The target is the acyl carrier protein AcpXL from Neorickettsia. Its site spans helices and adjoining loops, where acidic side chains lie among nonpolar ones.

Target sequence: MGATQEKLRKIVLEHTVKVSVMGALNLSDEKYDEIKLETDLSSELGIDSLDAAEIIMRVEEDHDLEEIPEDYARKANTVKHIYDYLLEHCTKPLDKLVDFTKKDVLFNKFLASVAVSFNCELANLEAVSSMSDLVSVLISASAK

Starting antibody Fv: VH: QVQLVQSGGGLVKPGGSLRLSCAASGFTFDLNRMSWIRQAPGKGLEWVSDIYSSGSNTEYADFVKGRLTISRDNVKNSMYLHMNSLRVEDTAVYYCARNGLFDQVWGQGTLVTVSA VL: EIVMTQSPGTLSLSPGETATLSCRASQMVRGALLAWYQQRRGQAPRLLIYGARFRATDTPDRFRGSGSGTDFILTISRLEPEDFAVYYCQYYASPTKTFGQGTKLEIK

A model of the two together, with the target as the first chain:
């Protein structure tokens, strides 16, 4: 896998873990920018064991994972802990992780994150209709 | 050592009032959701009430709404169940419990007997 | 209102055997809100399993929770004498946060 695809995978998984956490906690879309990889789930989001179970199960469901090992789940205190697990174990194709047919607020947050990370204009990404189109645009941008 | 120590039970007539206390030690009380659960003699467990860490968010079972009030004092590390208009069917052992991440701590139980 | 029905009411087994305890919800429920409790004679209950499958602190690994939807199972492998107790499931959701009626696990 090329460097562009590898960098994009990291951005995709950072996006999808935030969406999974927000969905599990029923947070409004405007909370997206308030959630960072370093966000502590307990002290910043106020979760207890019931919320933790929902987050883990939602992450498993959204990423087509086998059950996350109990000893890992118990140590997942930050969004980053879950993100690191996804980096190592998620095999779901990128085109299945992001739905390009739903151009909602969270999708636009994803595109903005890509634009910032690849130092390109968001306008050049807004017309992209698939993950393969996005990769092609990003490869062309980095060749320049 | 983590502990919840309960007090305040006893015998009361129908229509009477009691206050149950649950004193916490060995953990950071003000970060935890707390619960009351009861068990009538020879019967199963029944959820009564929850109170969130700030004390401003509370939940009650339908059968006790309006008669029982949960409260907490995070300075004294204590939780209370204020019981009014008691009925014979409220006779039970009342447990306090701390809901934490990955664990729960239970008090020893306090018997409330409501009898004419 | 959601009713949690446990079966069997009483289960008689010997140490070393495997116990299978059932908890059935009257409608679809989220497994994240399903918990199992143990109550030994004369003691307060204790949390064993939360989120249908996660062991609470100090729960032995012979205890396993599973299931989804309406059907949930607690499996206790290689029964020890201290495992003979009453077991409750709970669906931890407003407004009722309902317990099942319990399964008594007794020594044969």
């Amino acid at each position: 896998m090329g460097a562009t695809q590898e960098k994009l995978r990291k951005i995709v998984l950072e996006h999808t873990v935030k969406v999974s956490v927000m969905g599990a906690l029923n947070l409004s879309d405007e909370k997206y920018d308030e959630i960072k990889l370093e966000t502590d789930l307990s002290s910043e989001l106020g979760i207890d064991s019931l919320d933790a179970a929902e987050i883990i199960m939602r992450v498993e469901e959204d990423h087509d994972l086998e059950e996350i090992p109990e000893d890992y789940a118990r140590k997942a205190n930050t969004v980053k802990h879950i993100y690191d697990y996804l980096l190592e174990h998620c095999t779901k194709p990128l085109d299945k992780l992001v739905d390009f047919t739903k151009k909602d607020v969270l999708f636009n947050k994803f595109l903005a994150s890509v634009a910032v990370s690849f130092n390109c204009e968001l306008a050049n990404l807004e017309a992209v209709s698939s993950m393969s189109d996005l990769v092609s645009v990003l490869i062309s941008a980095s060749a320049k | 050592q983590v502990q919840l120590v309960q007090s305040g039970g006893g015998l009361v007539k129908p229509g009477g009032s009691l206050r149950l206390s649950c004193a916490a030690s060995g953990f950071t009380f003000d970060l935890n959701r707390m619960s009351w659960i009861r068990q009538a003699p020879g019967k199963g467990l029944e959820w009564v009430s929850d109170i969130y860490s700030s004390g401003s968010n509370t939940e009650y079972a339908d059968f006790v709404k309006g008669r029982l009030t949960i409260s907490r004092d995070n300075v004294k590390n204590s939780m209370y169940l204020h019981m009014n208009s008691l009925r014979v069917e409220d006779t039970a052992v009342y447990y306090c419990a701390r809901n934490g991440l990955f664990d729960q701590v239970w008090g020893q139980g306090t018997l409330v007997t409501v009898s004419a | 209102e959601i009713v949690m029905t446990q079966s069997p009411g009483t289960l008689s087994l010997s140490p070393g055997e495997t116990a299978t305890l059932s908890c059935r919800a009257s409608q679809m429920v989220r497994g994240a809100l399903l918990a199992w409790y143990q109550q030994r004679r004369g003691q307060a209950p204790r949390l064993l399993i939360y989120g249908a499958r996660f062991r609470a602190t100090d729960t032995p690994d012979r205890f396993r929770g599973s299931g989804s939807g309406t059907d949930f199972i607690l499996t206790i492998s290689r029964l020890e004498p201290e495992d003979f107790a009453v077991y409750y499931c709970q669906y931890y959701a407003s407004p009722t946060k309902t317990f099942g009626q319990g399964t008594k696990l007794e020594i044969k």

Every structure here is a computed model, and every outcome a prediction drawn from it, not a measurement. Heavy- and light-chain residues carry H: and L:, target residues have no prefix, and numbering is sequential along each chain. Each variant is built on the template, the best design so far.

What does H:N57T/H:F102N/L:G31P do, given that H:F102 rests against R74, L:G31 grazes M57 and H:N57 has no lasting contact? It scores below the template. L:P31 meets M57 and H:T57 stays free, but H:N102 hardly reaches R74. Lost aromatic packing may be the cost, though no substitution is isolated.

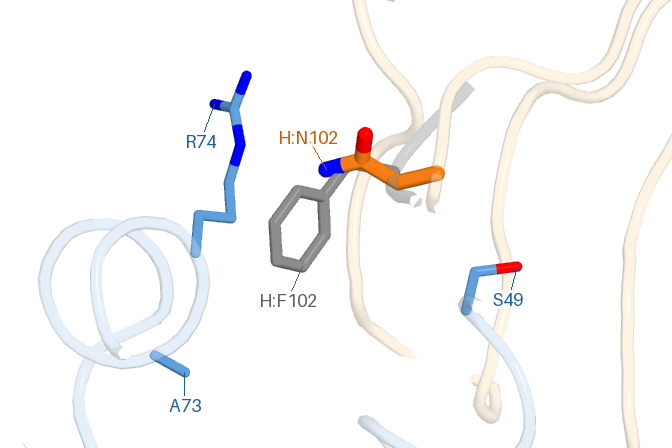
H:F102N near S49, A73 and R74, with the old side chain gray, the new one orange and target residues blue. Here and below, any dashes link polar atoms that lie close in one sampled model; only those that persist from model to model count as bonds in the text.

How does H:S54D/H:L101F/L:G31A fare? H:S54 lies off the interface, H:L101 in CDR-H3 skims S42, D48, S49 and A52, and L:G31 skims M57. The variant scores about level, so the template stays. H:F101 lies against L50 and L:A31 against M57, while H:F102 trades R74 for S49, so gains and losses may cancel.

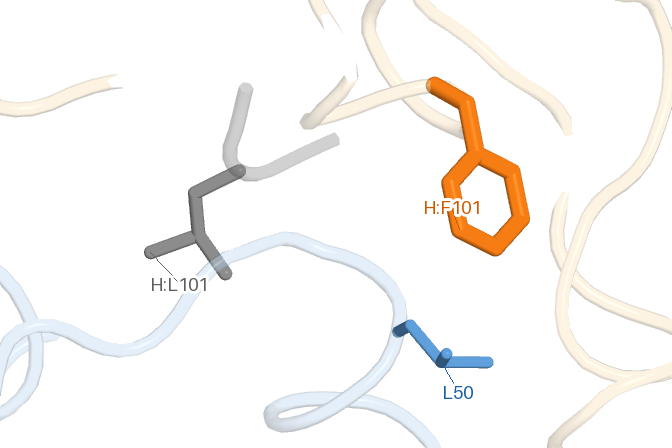
H:L101F beside L50, with the old binder laid onto the new pose.

What about H:L101F/H:F102N/L:L33K, replacing that loosely seated leucine, the ring on R74 and a CDR-L1 leucine that brushes L50? This variant scores above the template and replaces it. H:F101 nestles against S42, I47 and A52 and forms a backbone-to-backbone hydrogen bond with S49, while H:N102 and L:K33 touch only lightly. Both heavy-chain substitutions appeared earlier without a gain, so perhaps the new ring seats well only once its bulky neighbor is gone.

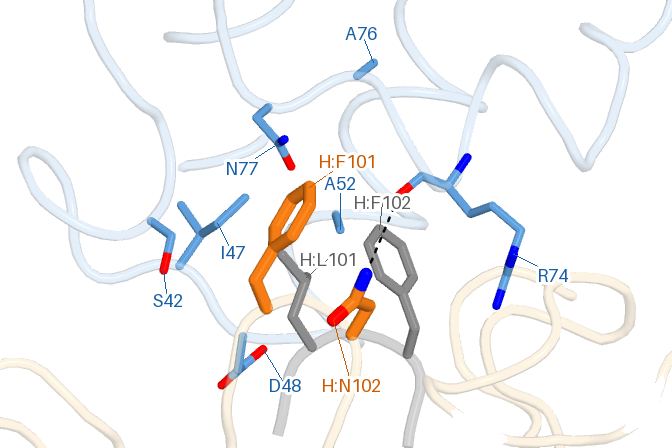
H:L101F/H:F102N among S42, I47, A52 and R74.

Can H:F101P stand in for the ring on S42, I47 and A52? It scores far below the template. Proline contacts only D48, and the S49 hydrogen bond disappears along with some light-chain contacts. Smaller and lacking a backbone NH, it probably both underfills the spot and distorts the loop.

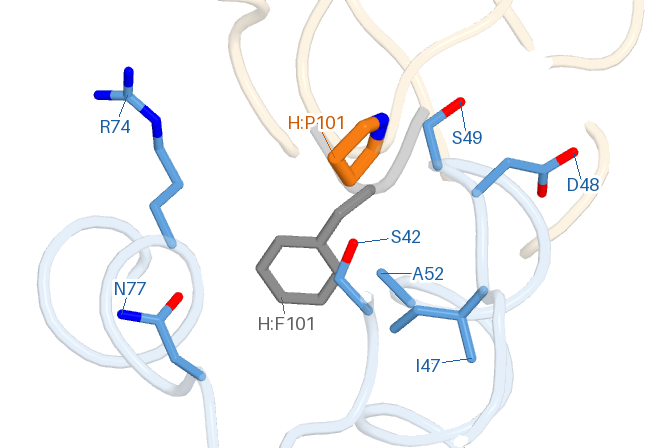
H:F101P with S42, I47, D48, S49 and A52.

What follows from H:N102D/L:R30K/L:F54S? H:N102 brushes S49 and R74, L:R30 forms salt bridges with E54 and E61, and L:F54 covers A53, I56, E70 and A73. The score falls far below the template's, and the model cannot place the binder reliably. Losing the broad aromatic surface is a plausible cause, but the other substitutions may share it.

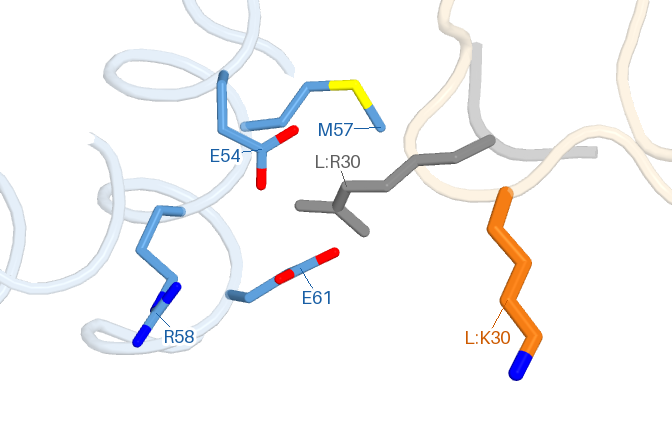
L:R30K near E54, M57, R58 and E61, overlaid on the earlier pose.

H:G100 hydrogen-bonds to the S49 backbone, L:A32 fits against A53, E54 and M57, and L:R55 engages E70 and R74, so what does H:G100L/L:A32M/L:R55H do? It scores far below the template, with no dependable pose. The larger side chains may crowd tight spots, and mostly neutral histidine would hardly sustain the salt bridge to E70.

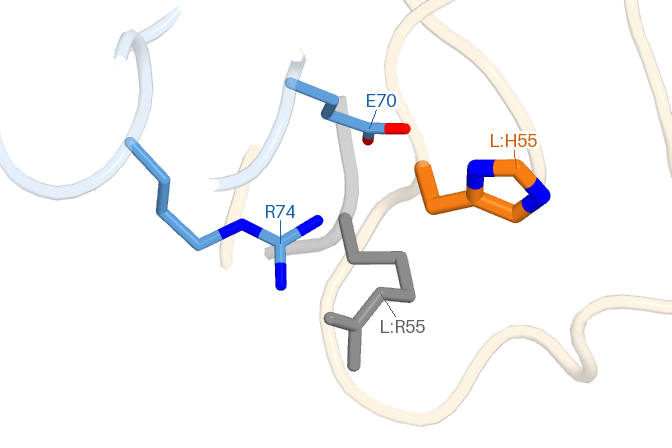
L:R55H with E70 and R74.

How about H:L31S/H:G100R/L:R53K? H:L31 lies on G46, H:G100 bonds to S49, and L:R53 pairs with E60 and E67 while hydrogen-bonding to the I68 backbone. The result is far below the template, and the binder's position is uncertain. Both replacements of H:G100 so far accompany steep drops, suggesting little room for a side chain.

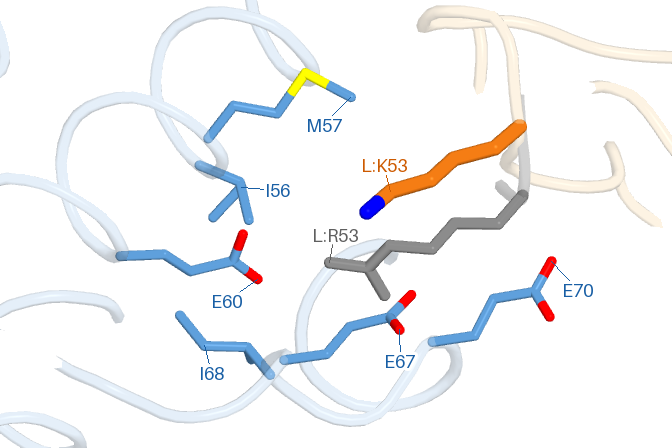
L:R53K near E60, E67 and I68.

What happens with L:R30K/L:A32V/L:Y50S, which alters the arginine bridging E54 and E61, the alanine against A53, E54 and M57, and a framework tyrosine on S49? The variant scores far below the template and yields no trustworthy complex. Branched valine may not fit where alanine does, while lysine and serine may fall short of the old contacts.

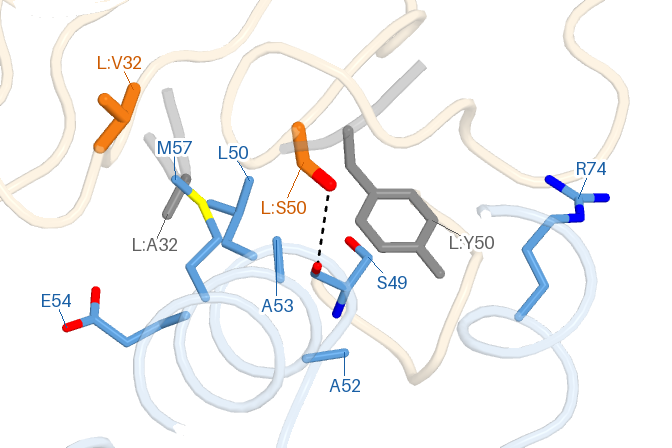
L:A32V/L:Y50S with S49, A53, E54 and M57.

Where does H:N99S/L:G51Y/L:R53K land, when H:N99 grazes D48, L:G51 grazes A53 and L:R53 holds E60 and E67? Its score is far below the template's, with the pose unresolved. Tyrosine may collide with the helix around A53, although the other substitutions could also matter.

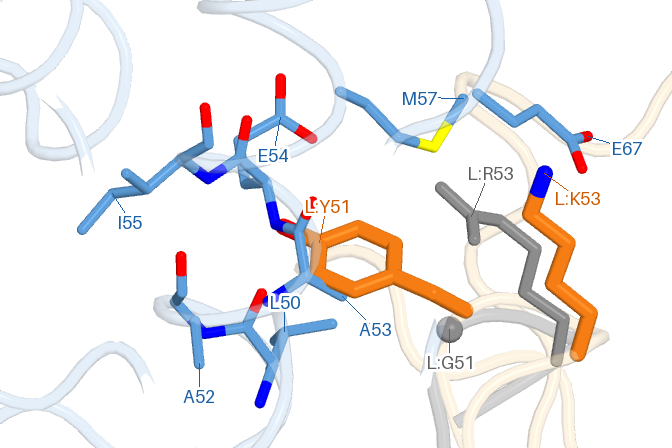
L:G51Y/L:R53K near A53, E54 and E67, overlaid on the earlier pose.

Does L:G31A matter alone, where glycine just reaches M57? It scores about even with the template and is not kept. The methyl group settles on M57, but L:R30 stops packing against E54, possibly offsetting it.

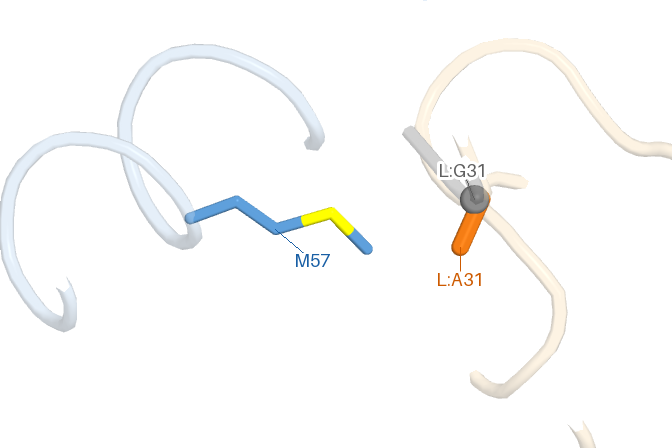
L:G31A beside M57.

What does H:F101G do at the position lodged against S42, I47 and A52? The score drops far below the template's, and no reliable pose emerges. Glycine can still form backbone hydrogen bonds, so the ring's packing, or its restraint on the loop, appears central to predicted binding.

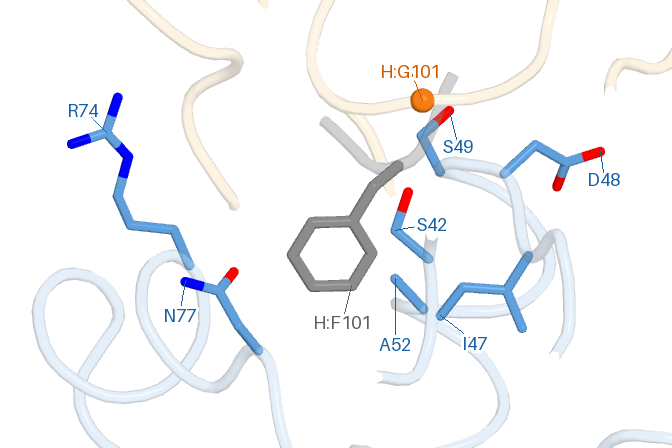
H:F101G near S42, I47 and A52, overlaid on the earlier pose.

How does H:N99H/L:G31A/L:K97R compare, given faint contacts from H:N99 to D48 and L:G31 to M57, and no steady one from L:K97? It scores above the template and takes its place. H:H99 now presses on D48 and L:A31 on M57, while L:R97 stays clear. Since L:G31A alone changes little, the histidine's fuller contact is the likeliest contributor, though it is not tested separately.

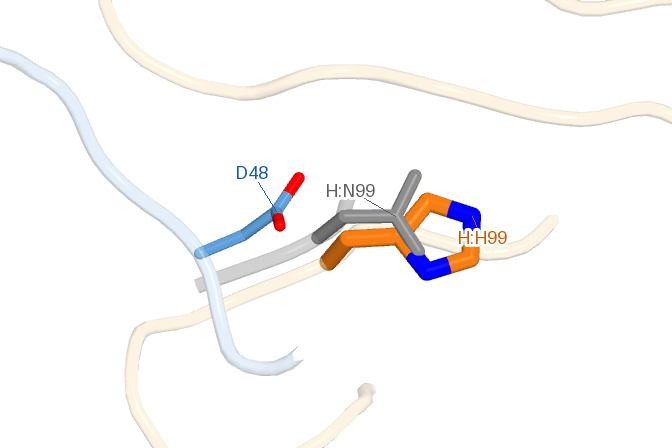
H:N99H beside D48.

What comes of H:G100L/H:N102S/L:G51R, involving the glycine bonded to S49, the asparagine near S49 and R74, and the glycine next to A53? This variant scores far below the template and cannot be placed with confidence. As before, bulk at either glycine may block a close approach.

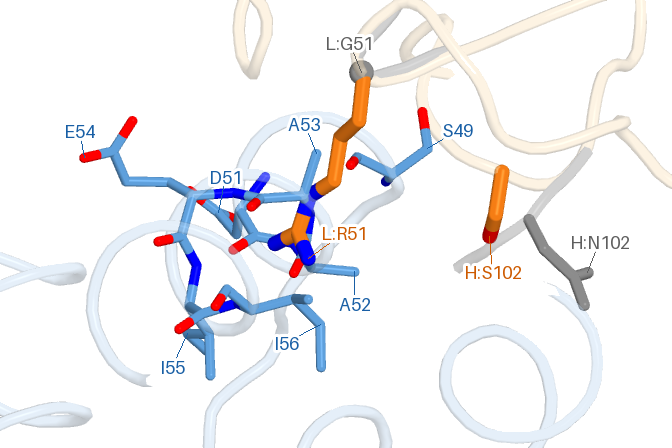
H:N102S/L:G51R near S49, A53 and E54, overlaid on the earlier pose.

And L:R53K/L:A56S/L:Y92V, where L:R53 links E60, E67 and the I68 backbone, L:A56 skims R74 and L:Y92 leans on L50? It scores below the template. L:S56 and L:V92 keep the same partners, but L:K53 retains only E67. Lysine's single amino group probably cannot span what arginine's broad guanidinium does, though the smaller valine may also cost something.

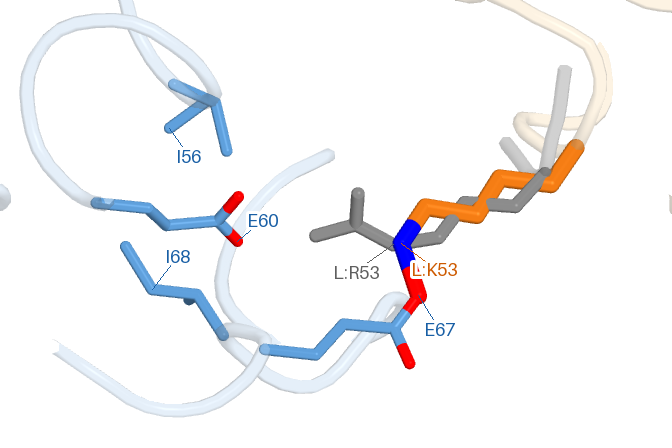
L:R53K with I56, E60, E67 and I68.

L:A31 sits on M57, L:K33 now forms a salt bridge with E54, and L:A93 has no stable contact, so what does L:A31P/L:K33L/L:A93S change? The score is about the same, and the template stands. Proline keeps M57 and leucine lies against E54. The lysine's bridge and that from L:R30 to E61 vanish, perhaps balanced by new hydrogen bonds from H:N102 and L:A56 to R74.

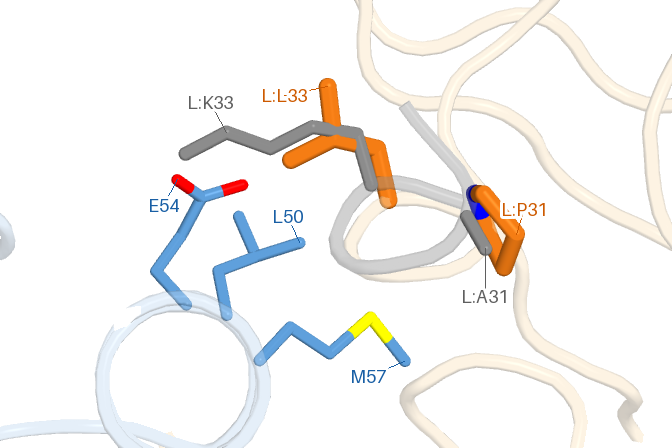
L:A31P/L:K33L with L50, E54 and M57.

What is the effect of H:F101L/H:N102G/L:A31G? H:F101 contacts S42, I47, A52 and now N77, H:N102 brushes S49 and R74, and L:A31 meets M57. The variant scores far below the template. Leucine packs only against I47 and loses the S49 hydrogen bond, and both glycines make scant contact. H:R33 gains a salt bridge to D51, but the missing ring probably outweighs it.

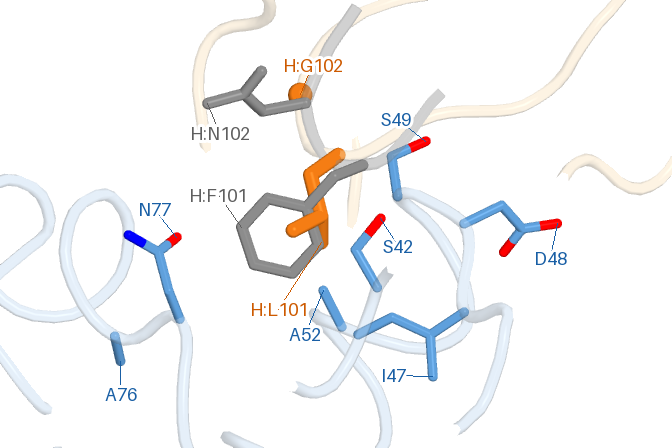
H:F101L/H:N102G among S42, I47, A52 and N77.

Does L:P95G make a difference, at a CDR-L3 proline with no persistent target contact? It scores above the template and is carried forward. Glycine makes no steady contact either, while H:R33 gains a salt bridge to D51 and L:A31 loses its packing on M57. Local contacts do not explain the gain, though a freer loop might let the interface resettle.

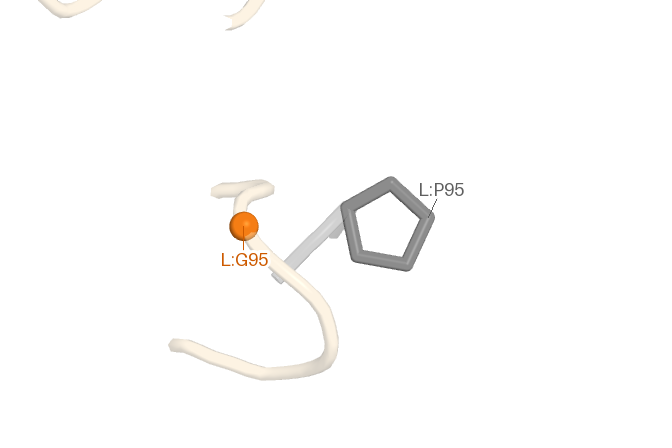
L:P95G, with no target residue close enough to draw.

The best design carries H:N99H/H:L101F/H:F102N/L:G31A/L:L33K/L:P95G/L:K97R. It scores far above the starting design, and its interface is predicted with confidence.

Final sequence: VH: QVQLVQSGGGLVKPGGSLRLSCAASGFTFDLNRMSWIRQAPGKGLEWVSDIYSSGSNTEYADFVKGRLTISRDNVKNSMYLHMNSLRVEDTAVYYCARHGFNDQVWGQGTLVTVSA VL: EIVMTQSPGTLSLSPGETATLSCRASQMVRAAKLAWYQQRRGQAPRLLIYGARFRATDTPDRFRGSGSGTDFILTISRLEPEDFAVYYCQYYASGTRTFGQGTKLEIK

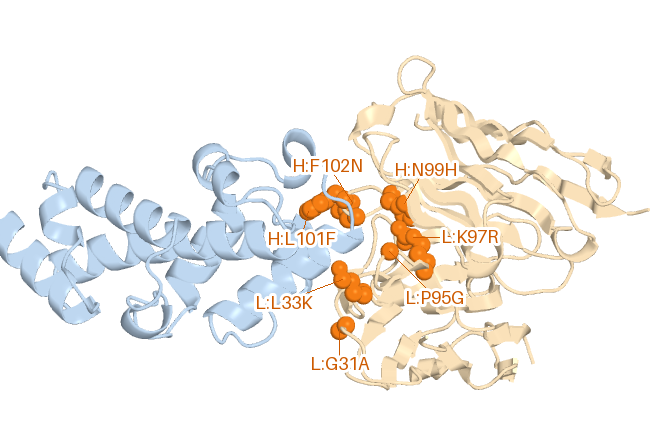
The final complex, with the target pale blue, the binder pale orange and side chains that differ from the start as orange spheres.

The predictions favor a CDR-H3 that hugs the target around S49. The best-supported feature is the aromatic ring of H:F101 against S42, I47, A52 and N77. Its backbone and that of H:G100 hydrogen-bond to S49, while H:H99 rests on D48 and H:R33 pairs with D48 and D51.

On the light chain, they favor positive side chains facing the glutamates: L:R30 at E54 and E61, L:R53 at E60 and E67, and L:R55 at E70. Aromatic L:F54, L:Y50 and L:Y92 and small L:A32 supply packing. L:A31 and L:K33 appear more tolerant, and glycine is preferred to proline at L:95.

The predictions argue against proline, glycine or leucine in place of H:F101. Less certainly, since these substitutions come only in combinations, they also argue against bulk at H:G100, L:G51 or L:A32, stripping the light-chain aromatic rings, and exchanging the bridging arginines for lysine or histidine.